Q: What surface does this minibinder cover on its target, an Xcc1710-like domain-containing protein?

A: It covers a loop and the neighboring strands and helices, using its own second and third helices. All structures and binding effects here come from computation, not measurement.

Q: The target sequence is: MKLHADQPQSLNTVTGYGPGYIEINAIRHETAVLVMPEGNVEPWPVSRFEDLEPAHFEALLKKSPEVVLLGTGSTLRFPHPRLTAALSRLHIGVDAMDLQAACRTYNILMAEGRKVAAVLLVEPAA

The starting binder is: SEEEEIERLLEEIVRGLREHPEEASQVFEELDRFFEEEEEAGENLEDVLEFLRQILRHFERLAQ

Here is the predicted structure of the unmutated complex.
């Protein structure tokens, strides 16, 4: 019997973004994050797009996401396929988007109940 | 063939650029960087295909 199991009381929701920050559940993060609808928001150890390595994406495999969003910051960038090959071999798509698009798309997929993992780069405000 | 698929993807990307000309400078910058790297490392047609598919998905999202 699960009569009082309402829908999850809080899914991780992007509530804001701007130069140098991303806000999730009204909490400001000033470094890159990994966010999924459920669970804790985790730091993602990447400062700049140019510092991406295959291991950063391989670390997502343990989360078993259905889809990965890469938020590339203020400028749209496309990761080289060698960076995301481990996910591709398991048929997990990686979609690169600028910050605004990634935040909007994450919230849509989260609200639809998709197991999305968003890795969102945060560029320094300078 | 992979070369025929590359040509098809490029044609679709050109169509996307015509519909969204504001994207042109960033898309060309990314294409230039990618192909310079592939030329130096030797061309890998599977990587070319996947890179072009990323760009096409971007334009498909813009069309929604």
């Amino acid at each position: 019997m699960k009569l009082h199991a309402d829908q999850p009381q809080s899914l991780n929701t992007v509530t804001g973004y701007g130069p140098g920050y991303i806000e999730i559940n009204a909490i400001r993060h000033e470094t890159a994050v990994l966010v999924m609808p459920e669970g804790n928001v985790e730091p993602w150890p990447v400062s700049r797009f140019e510092d991406l390595e295959p291991a950063h994406f391989e670390a997502l495999l343990k989360k078993s996401p259905e889809v990965v969003l890469l938020g590339t910051g203020s400028t749209l960038r496309f990761p080289h396929p060698r960076l995301t090959a481990a996910l591709s071999r398991l048929h997990i798509g990686v979609d690169a988007m600028d910050l605004q698009a990634a935040c909007r798309t994450y919230n849509i997929l989260m609200a639809e109940g998709r197991k999305v993992a968003a890795v969102l780069l945060v560029e320094p405000a300078a | 063939s992979e070369e025929e698929e590359i040509e098809r993807l490029l044609e679709e990307i050109v169509r996307g650029l015509r519909e969204h000309p504001e994207e042109a400078s960033q898309v060309f910058e990314e294409l230039d960087r990618f192909f310079e790297e592939e030329e130096e490392a030797g061309e890998n047609l599977e990587d070319v295909l996947e890179f072009l598919r990323q760009i096409l998905r971007h334009f498909e999202r813009l069309a929604q």

How are variants compared?

A: Each is made from, and judged against, the template, meaning the best design so far. Mutations are in the 64-residue binder; every higher-numbered residue belongs to the target.

Q: Binder Ile55 rests against target Phe78, and Arg61 against Met97. What does Ile55→Gln/Arg61→Val do to binding?

A: It greatly impairs predicted binding, leaving no reliable pose. Polarity beside Phe78 or a shorter reach toward Met97 could be responsible.

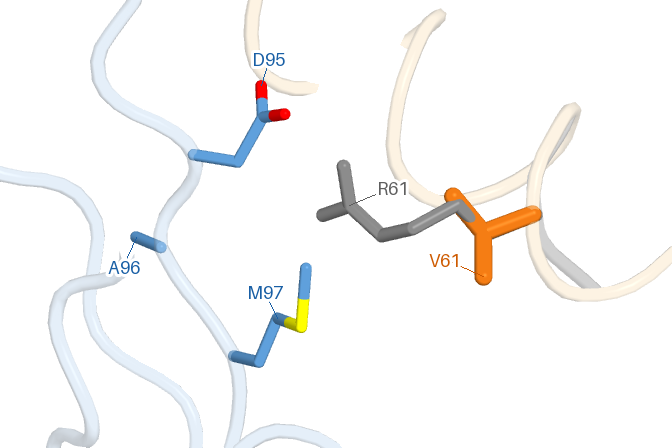
Arg61→Val overlaid on the template's pose, with the old side chain gray, the new one orange, and target Asp95, Ala96 and Met97 blue. Each close-up shows one of several predicted models, with close polar atoms joined by dashes; the description keeps to bonds found in a majority of the models.

Q: Glu38 hydrogen-bonds to target His80, and Glu50 touches Pro81. What's the likely effect of Glu38→Arg/Glu50→Asp?

A: A predicted loss in binding. Asp50 still touches Pro81, but Arg38 finds no steady partner, so the missing hydrogen bond may matter.

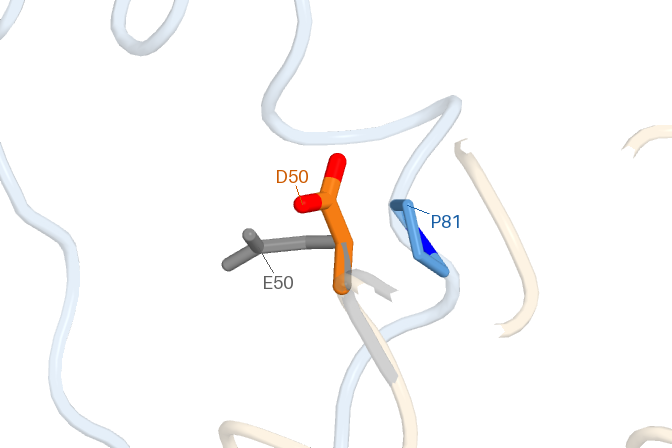
Glu50→Asp beside target Pro81.

Q: Glu30 lies against target Arg77 and Phe78, with a salt bridge to the first and a hydrogen bond to the second's backbone. Phe34 meets His80. What does Glu30→Phe/Phe34→Asn do to affinity?

A: It lowers predicted affinity sharply, and the binder's placement becomes uncertain. Phenylalanine cannot make those polar bonds and asparagine offers less packing surface; either could contribute.

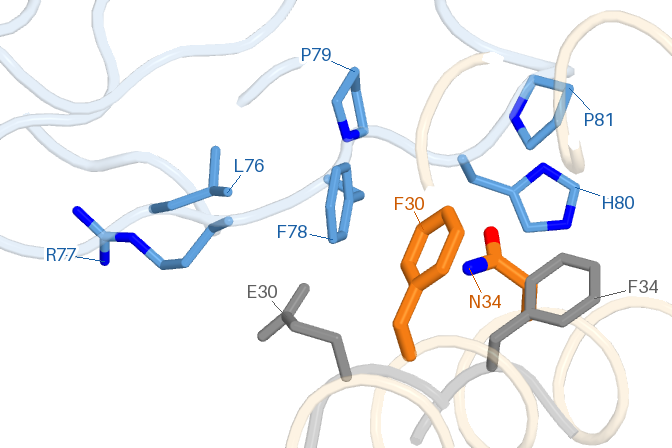
Glu30→Phe/Phe34→Asn along target Leu76 through Pro81.

Q: Phe51 contacts target Phe78 and Pro81, and Arg61 contacts Met97. Tighter or looser after Phe51→Trp/Arg61→Asp?

A: Much looser in the prediction, without a dependable pose. Tryptophan may crowd the loop, and aspartate may repel target Asp95.

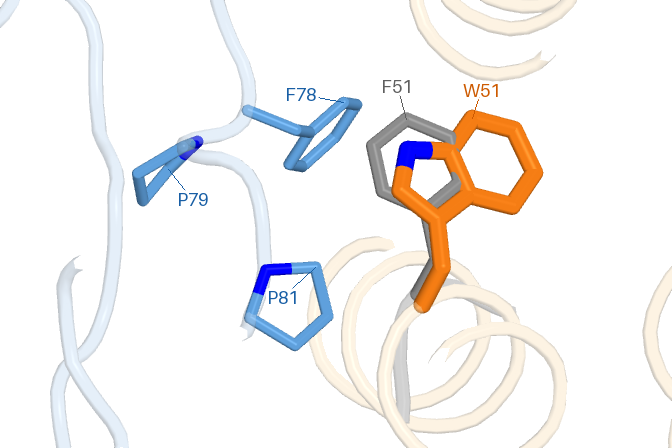
Phe51→Trp near target Phe78, Pro79 and Pro81.

Q: Gln54 sits against target Phe78 and Pro79, hydrogen-bonding to the proline's backbone, while Glu38 bonds to His80. Should Glu38→Ile/Gln54→His keep, gain or lose binding?

A: It is expected to lose heavily. No convincing complex emerges, perhaps because both hydrogen bonds are disturbed together.

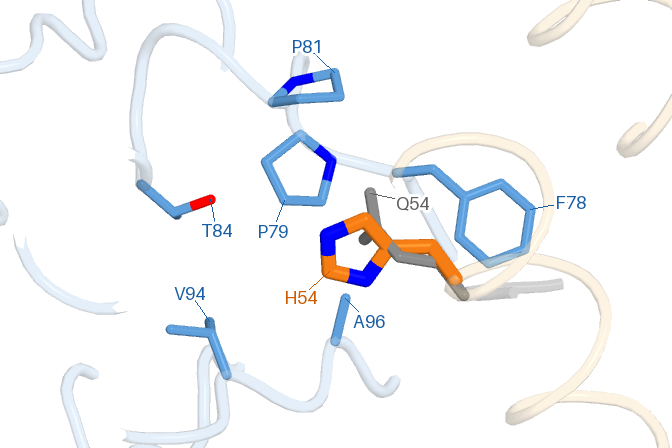
Gln54→His near target Phe78, Pro79 and Val94.

Q: Glu30→Val/Glu38→Tyr replaces the glutamates that engage target Arg77, Phe78 and His80. Is binding up, down or flat?

A: Far down, as modelled, with no settled pose. Losing both carboxylates plausibly loosens the second helix from the loop.

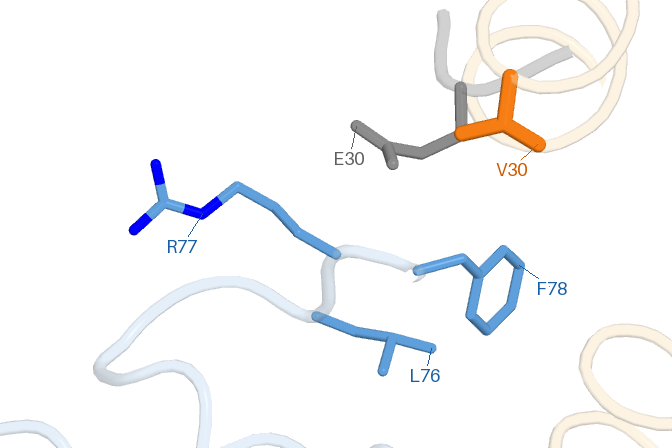
Glu30→Val beside target Leu76, Arg77 and Phe78.

Q: Glu38→Tyr/Glu50→Asp changes partners of target His80 and Pro81. Explain what that does to binding.

A: It severely impairs predicted binding. Asp50 retains Pro81, while Tyr38 makes no stable target contact. Alongside the same Asp50, tyrosine appears costlier than arginine, though the contacts don't explain why.

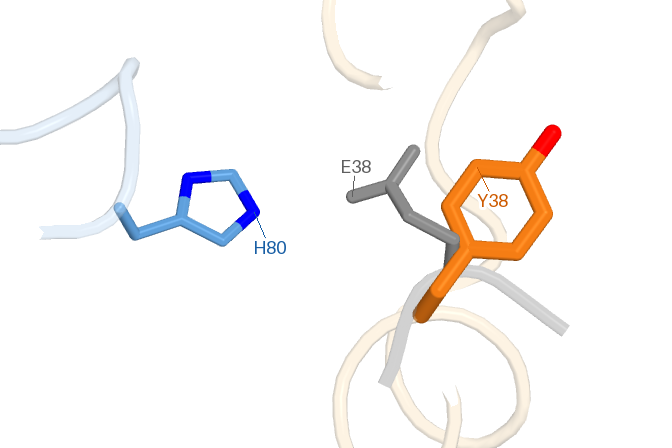
Glu38→Tyr beside target His80.

Q: Asp47 touches target His80 and Pro81, and Glu50 also touches Pro81. What's the likely effect of Asp47→Tyr/Glu50→Gln?

A: A predicted gain in binding, so this becomes the template. Both positions keep their contacts, and Tyr47 also reaches target Arg82. Its broad ring probably covers this patch better, though removing negative charge at either position could help too.

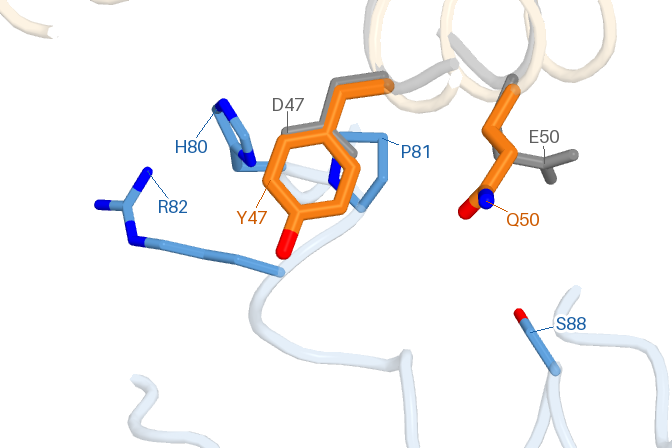
Asp47→Tyr/Glu50→Gln near target His80, Pro81 and Arg82.

Q: In this template, Glu37 touches target His80 and forms a salt bridge with Arg82, while Gln50 meets Pro81. What does Glu37→Gln/Gln50→Trp do to affinity?

A: It lowers computed affinity greatly, and no trustworthy pose remains. Neutral glutamine cannot form the salt bridge, and tryptophan may be too bulky.

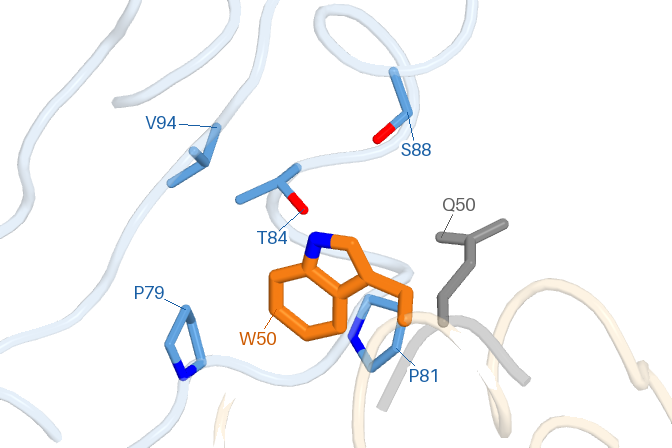
Gln50→Trp near target Pro81, Thr84 and Ser88.

Q: Gln26 touches target Thr75 and hydrogen-bonds to Leu76's backbone; Tyr47 covers His80, Pro81 and Arg82. Tighter or looser after Gln26→Arg/Tyr47→Trp?

A: Looser, by prediction. Trp47 covers the same residues, and Arg26 keeps Thr75 but loses the backbone bond, a plausible cause.

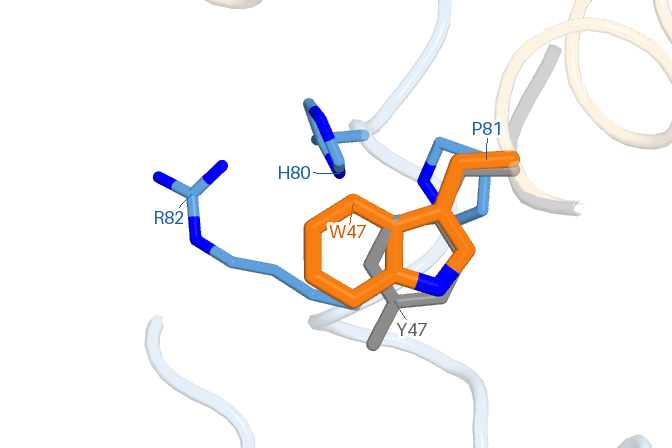
Tyr47→Trp beside target His80, Pro81 and Arg82.

Q: Phe34 leans on target His80, and Ile55 on Phe78. Should Phe34→Gln/Ile55→Thr keep, gain or lose binding?

A: A large loss is expected, with the binder's position unresolved. Two smaller, more polar side chains probably weaken the hydrophobic face it presents to the loop.

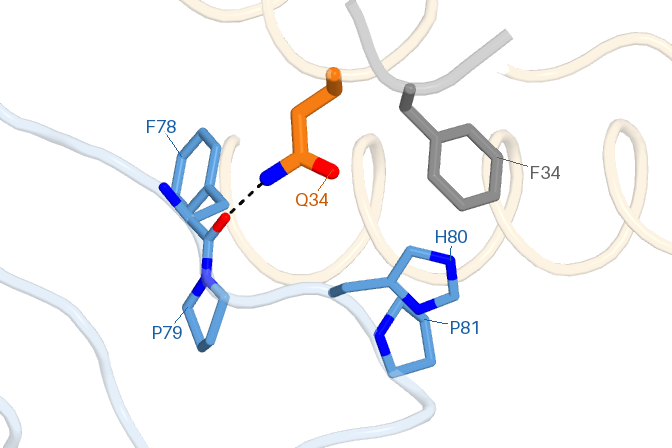
Phe34→Gln near target Phe78 through Pro81.

Q: Gln50 touches target Pro81, and Ile55 touches Phe78. Up, down or flat for Gln50→Leu/Ile55→Val?

A: Predicted binding is about flat, so the template stays. Leu50 and Val55 keep those contacts, suggesting that modest nonpolar side chains suffice here.

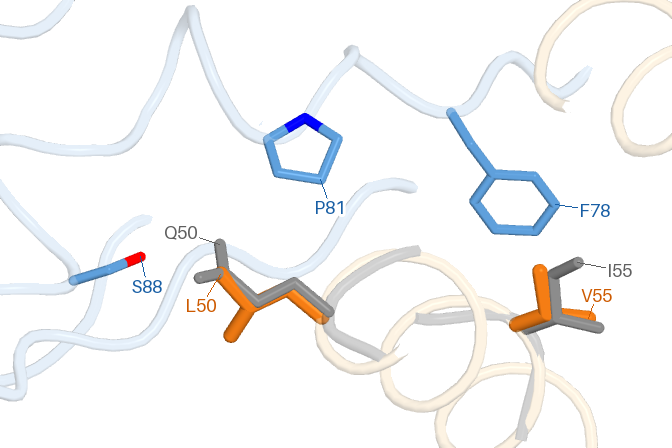
Gln50→Leu/Ile55→Val near target Phe78, Pro81 and Ser88.

Q: Glu30 engages target Arg77 and Phe78, and Tyr47 spans His80 through Arg82. Explain what Glu30→Trp/Tyr47→Trp does.

A: It strongly impairs modelled binding and leaves no clear pose. Trp47 keeps its contacts in the earlier variant, so suspicion falls mainly on losing Glu30's polar bonds.

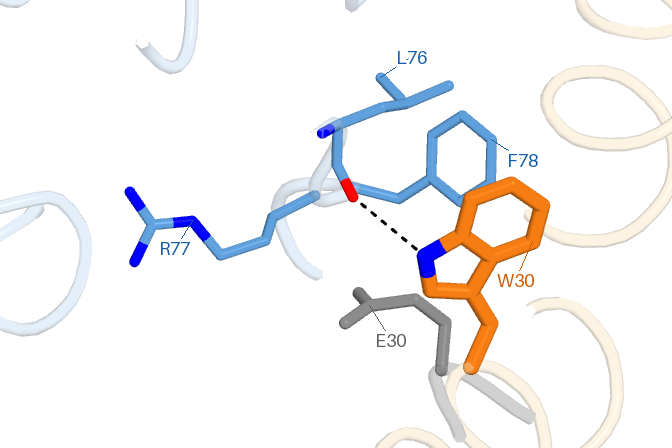
Glu30→Trp beside target Leu76, Arg77 and Phe78.

Q: Phe51 rests on target Phe78 and Pro81, and His58 on Leu76 and Phe78. What's the likely effect of Phe51→Tyr/His58→Phe?

A: A gain in predicted binding, and both mutations join the template. The old contacts at both positions persist, and Phe58 adds target Met97. Binder Arg57 now packs against Asp95, while Arg61 loses a hydrogen bond it makes to Ala96's backbone in the previous template. Phenylalanine plausibly suits this greasy patch better than histidine, but its effect cannot be separated from Tyr51's.

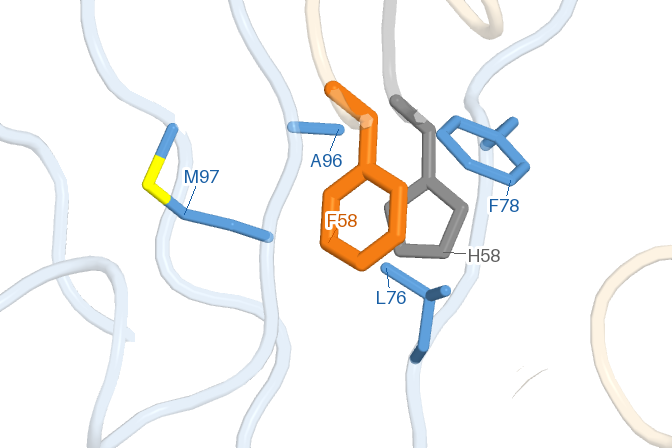
His58→Phe among target Leu76, Phe78, Ala96 and Met97.

Q: Val27 only grazes target Leu76 and Phe78; Gln54 meets Phe78 and bonds to Pro79's backbone. What does Val27→Met/Gln54→His do to affinity?

A: It lowers predicted affinity steeply, with no reliable placement. Both His54 variants fare this way, hinting that the ring cannot reproduce glutamine's backbone bond, though each carries another mutation.

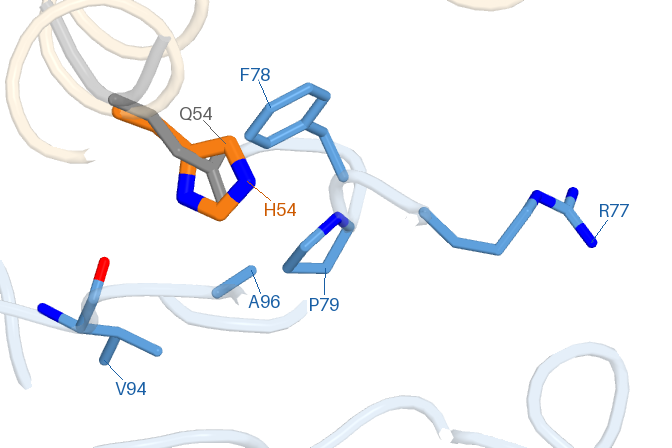
Gln54→His overlaid on the template's pose, near target Phe78, Pro79 and Val94.

Q: Gln26 now touches target Thr75 and Leu76, keeping its backbone bond, and Ile55 meets Phe78. Tighter or looser after Gln26→Arg/Ile55→Val?

A: Looser, as computed. Val55 retains Phe78, and Arg26 touches Leu76 and gains a salt bridge to target Asp98. That apparently fails to offset losing both the backbone bond and binder Glu37's bridge to Arg82.

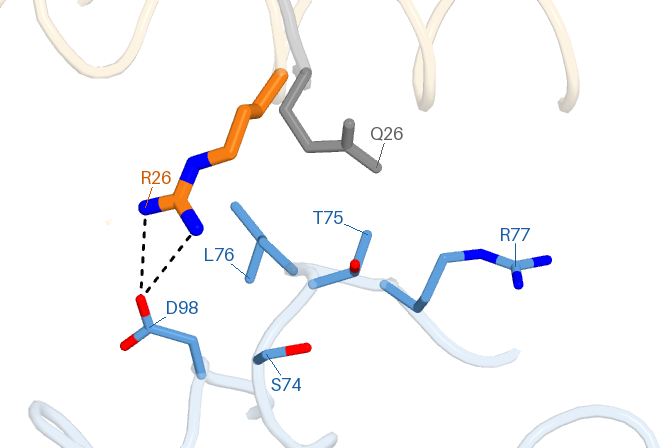
Gln26→Arg near target Thr75, Leu76 and Asp98.

Q: Glu30 pairs with target Arg77 and bonds to Phe78's backbone, and Glu38 bonds to His80. Should Glu30→Gln/Glu38→Asp keep, gain or lose binding?

A: It is expected to lose a great deal. Gln30 keeps the packing and bonds to the backbones of Leu76 and Phe78, but the salt bridge is gone, and Asp38 has no steady partner. Binder Gln26 lets go of Leu76, and Phe58 of Met97, though Arg61 regains its Ala96 bond. Charge at 30, reach at 38, or both seem important.

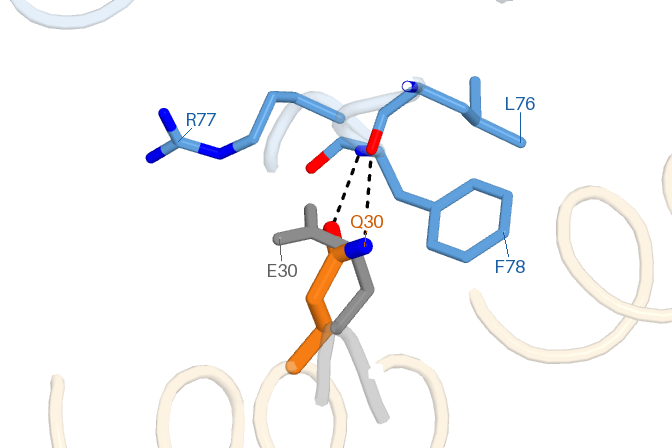
Glu30→Gln beside target Leu76, Arg77 and Phe78.

Q: Arg61 now forms a salt bridge with target Asp95 and touches Met97 and Leu109, while Glu30 holds Arg77 and Phe78. Up, down or flat for Glu30→Tyr/Arg61→Ala?

A: Predicted binding is far down, without a credible pose, probably because neither replacement can supply a salt bridge.

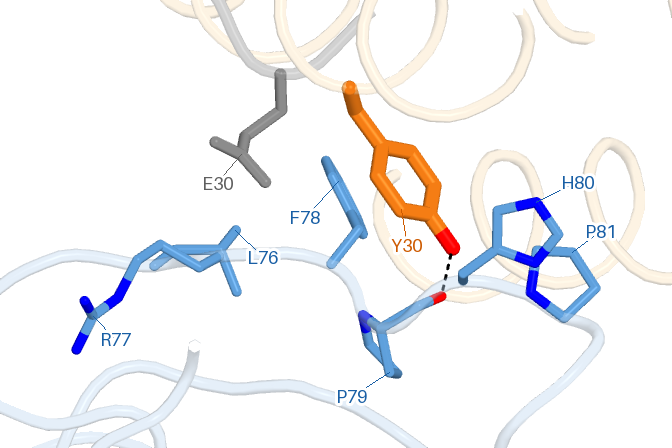
Glu30→Tyr along target Leu76 through Pro81.

Q: Which design is best overall?

A: The one carrying Asp47→Tyr/Glu50→Gln/Phe51→Tyr/His58→Phe. It is predicted to bind far better than the start, with a confidently modelled interface. Its sequence is: SEEEEIERLLEEIVRGLREHPEEASQVFEELDRFFEEEEEAGENLEYVLQYLRQILRFFERLAQ

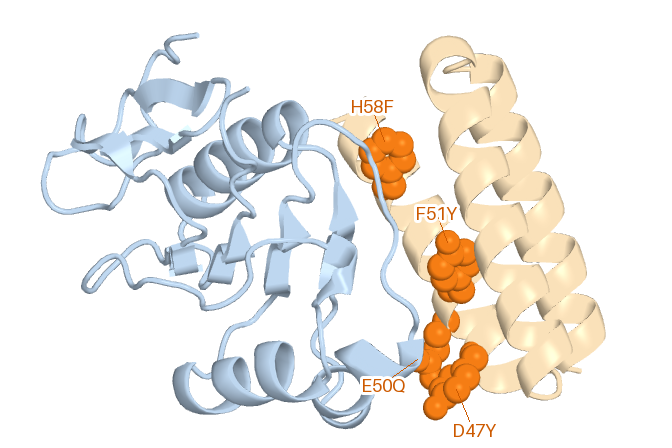
The final complex, with the target pale blue, the binder pale orange, and side chains changed from the start as orange spheres.

Q: What does this target want from a binder?

A: The predictions favor a hydrophobic center around target Phe78, with aromatic rings at binder positions 51 and 58 and an aliphatic side chain at 55. Further rings at 34 and 47 cover target His80 through Arg82, while position 50 appears to accept glutamine or leucine.

They also favor glutamines at 26 and 54 for bonding to the loop's backbone, and glutamates at 30, 37 and 38 facing target Arg77, Arg82 and His80 respectively. Arginines at 57 and 61 complement target Asp95.

They disfavor replacing Glu30 or Glu38, making 34 and 55 polar, shortening Arg61, and introducing Arg26, His54, or tryptophan at 50 or 51. Because the mutations come in pairs, each single-position preference remains an inference.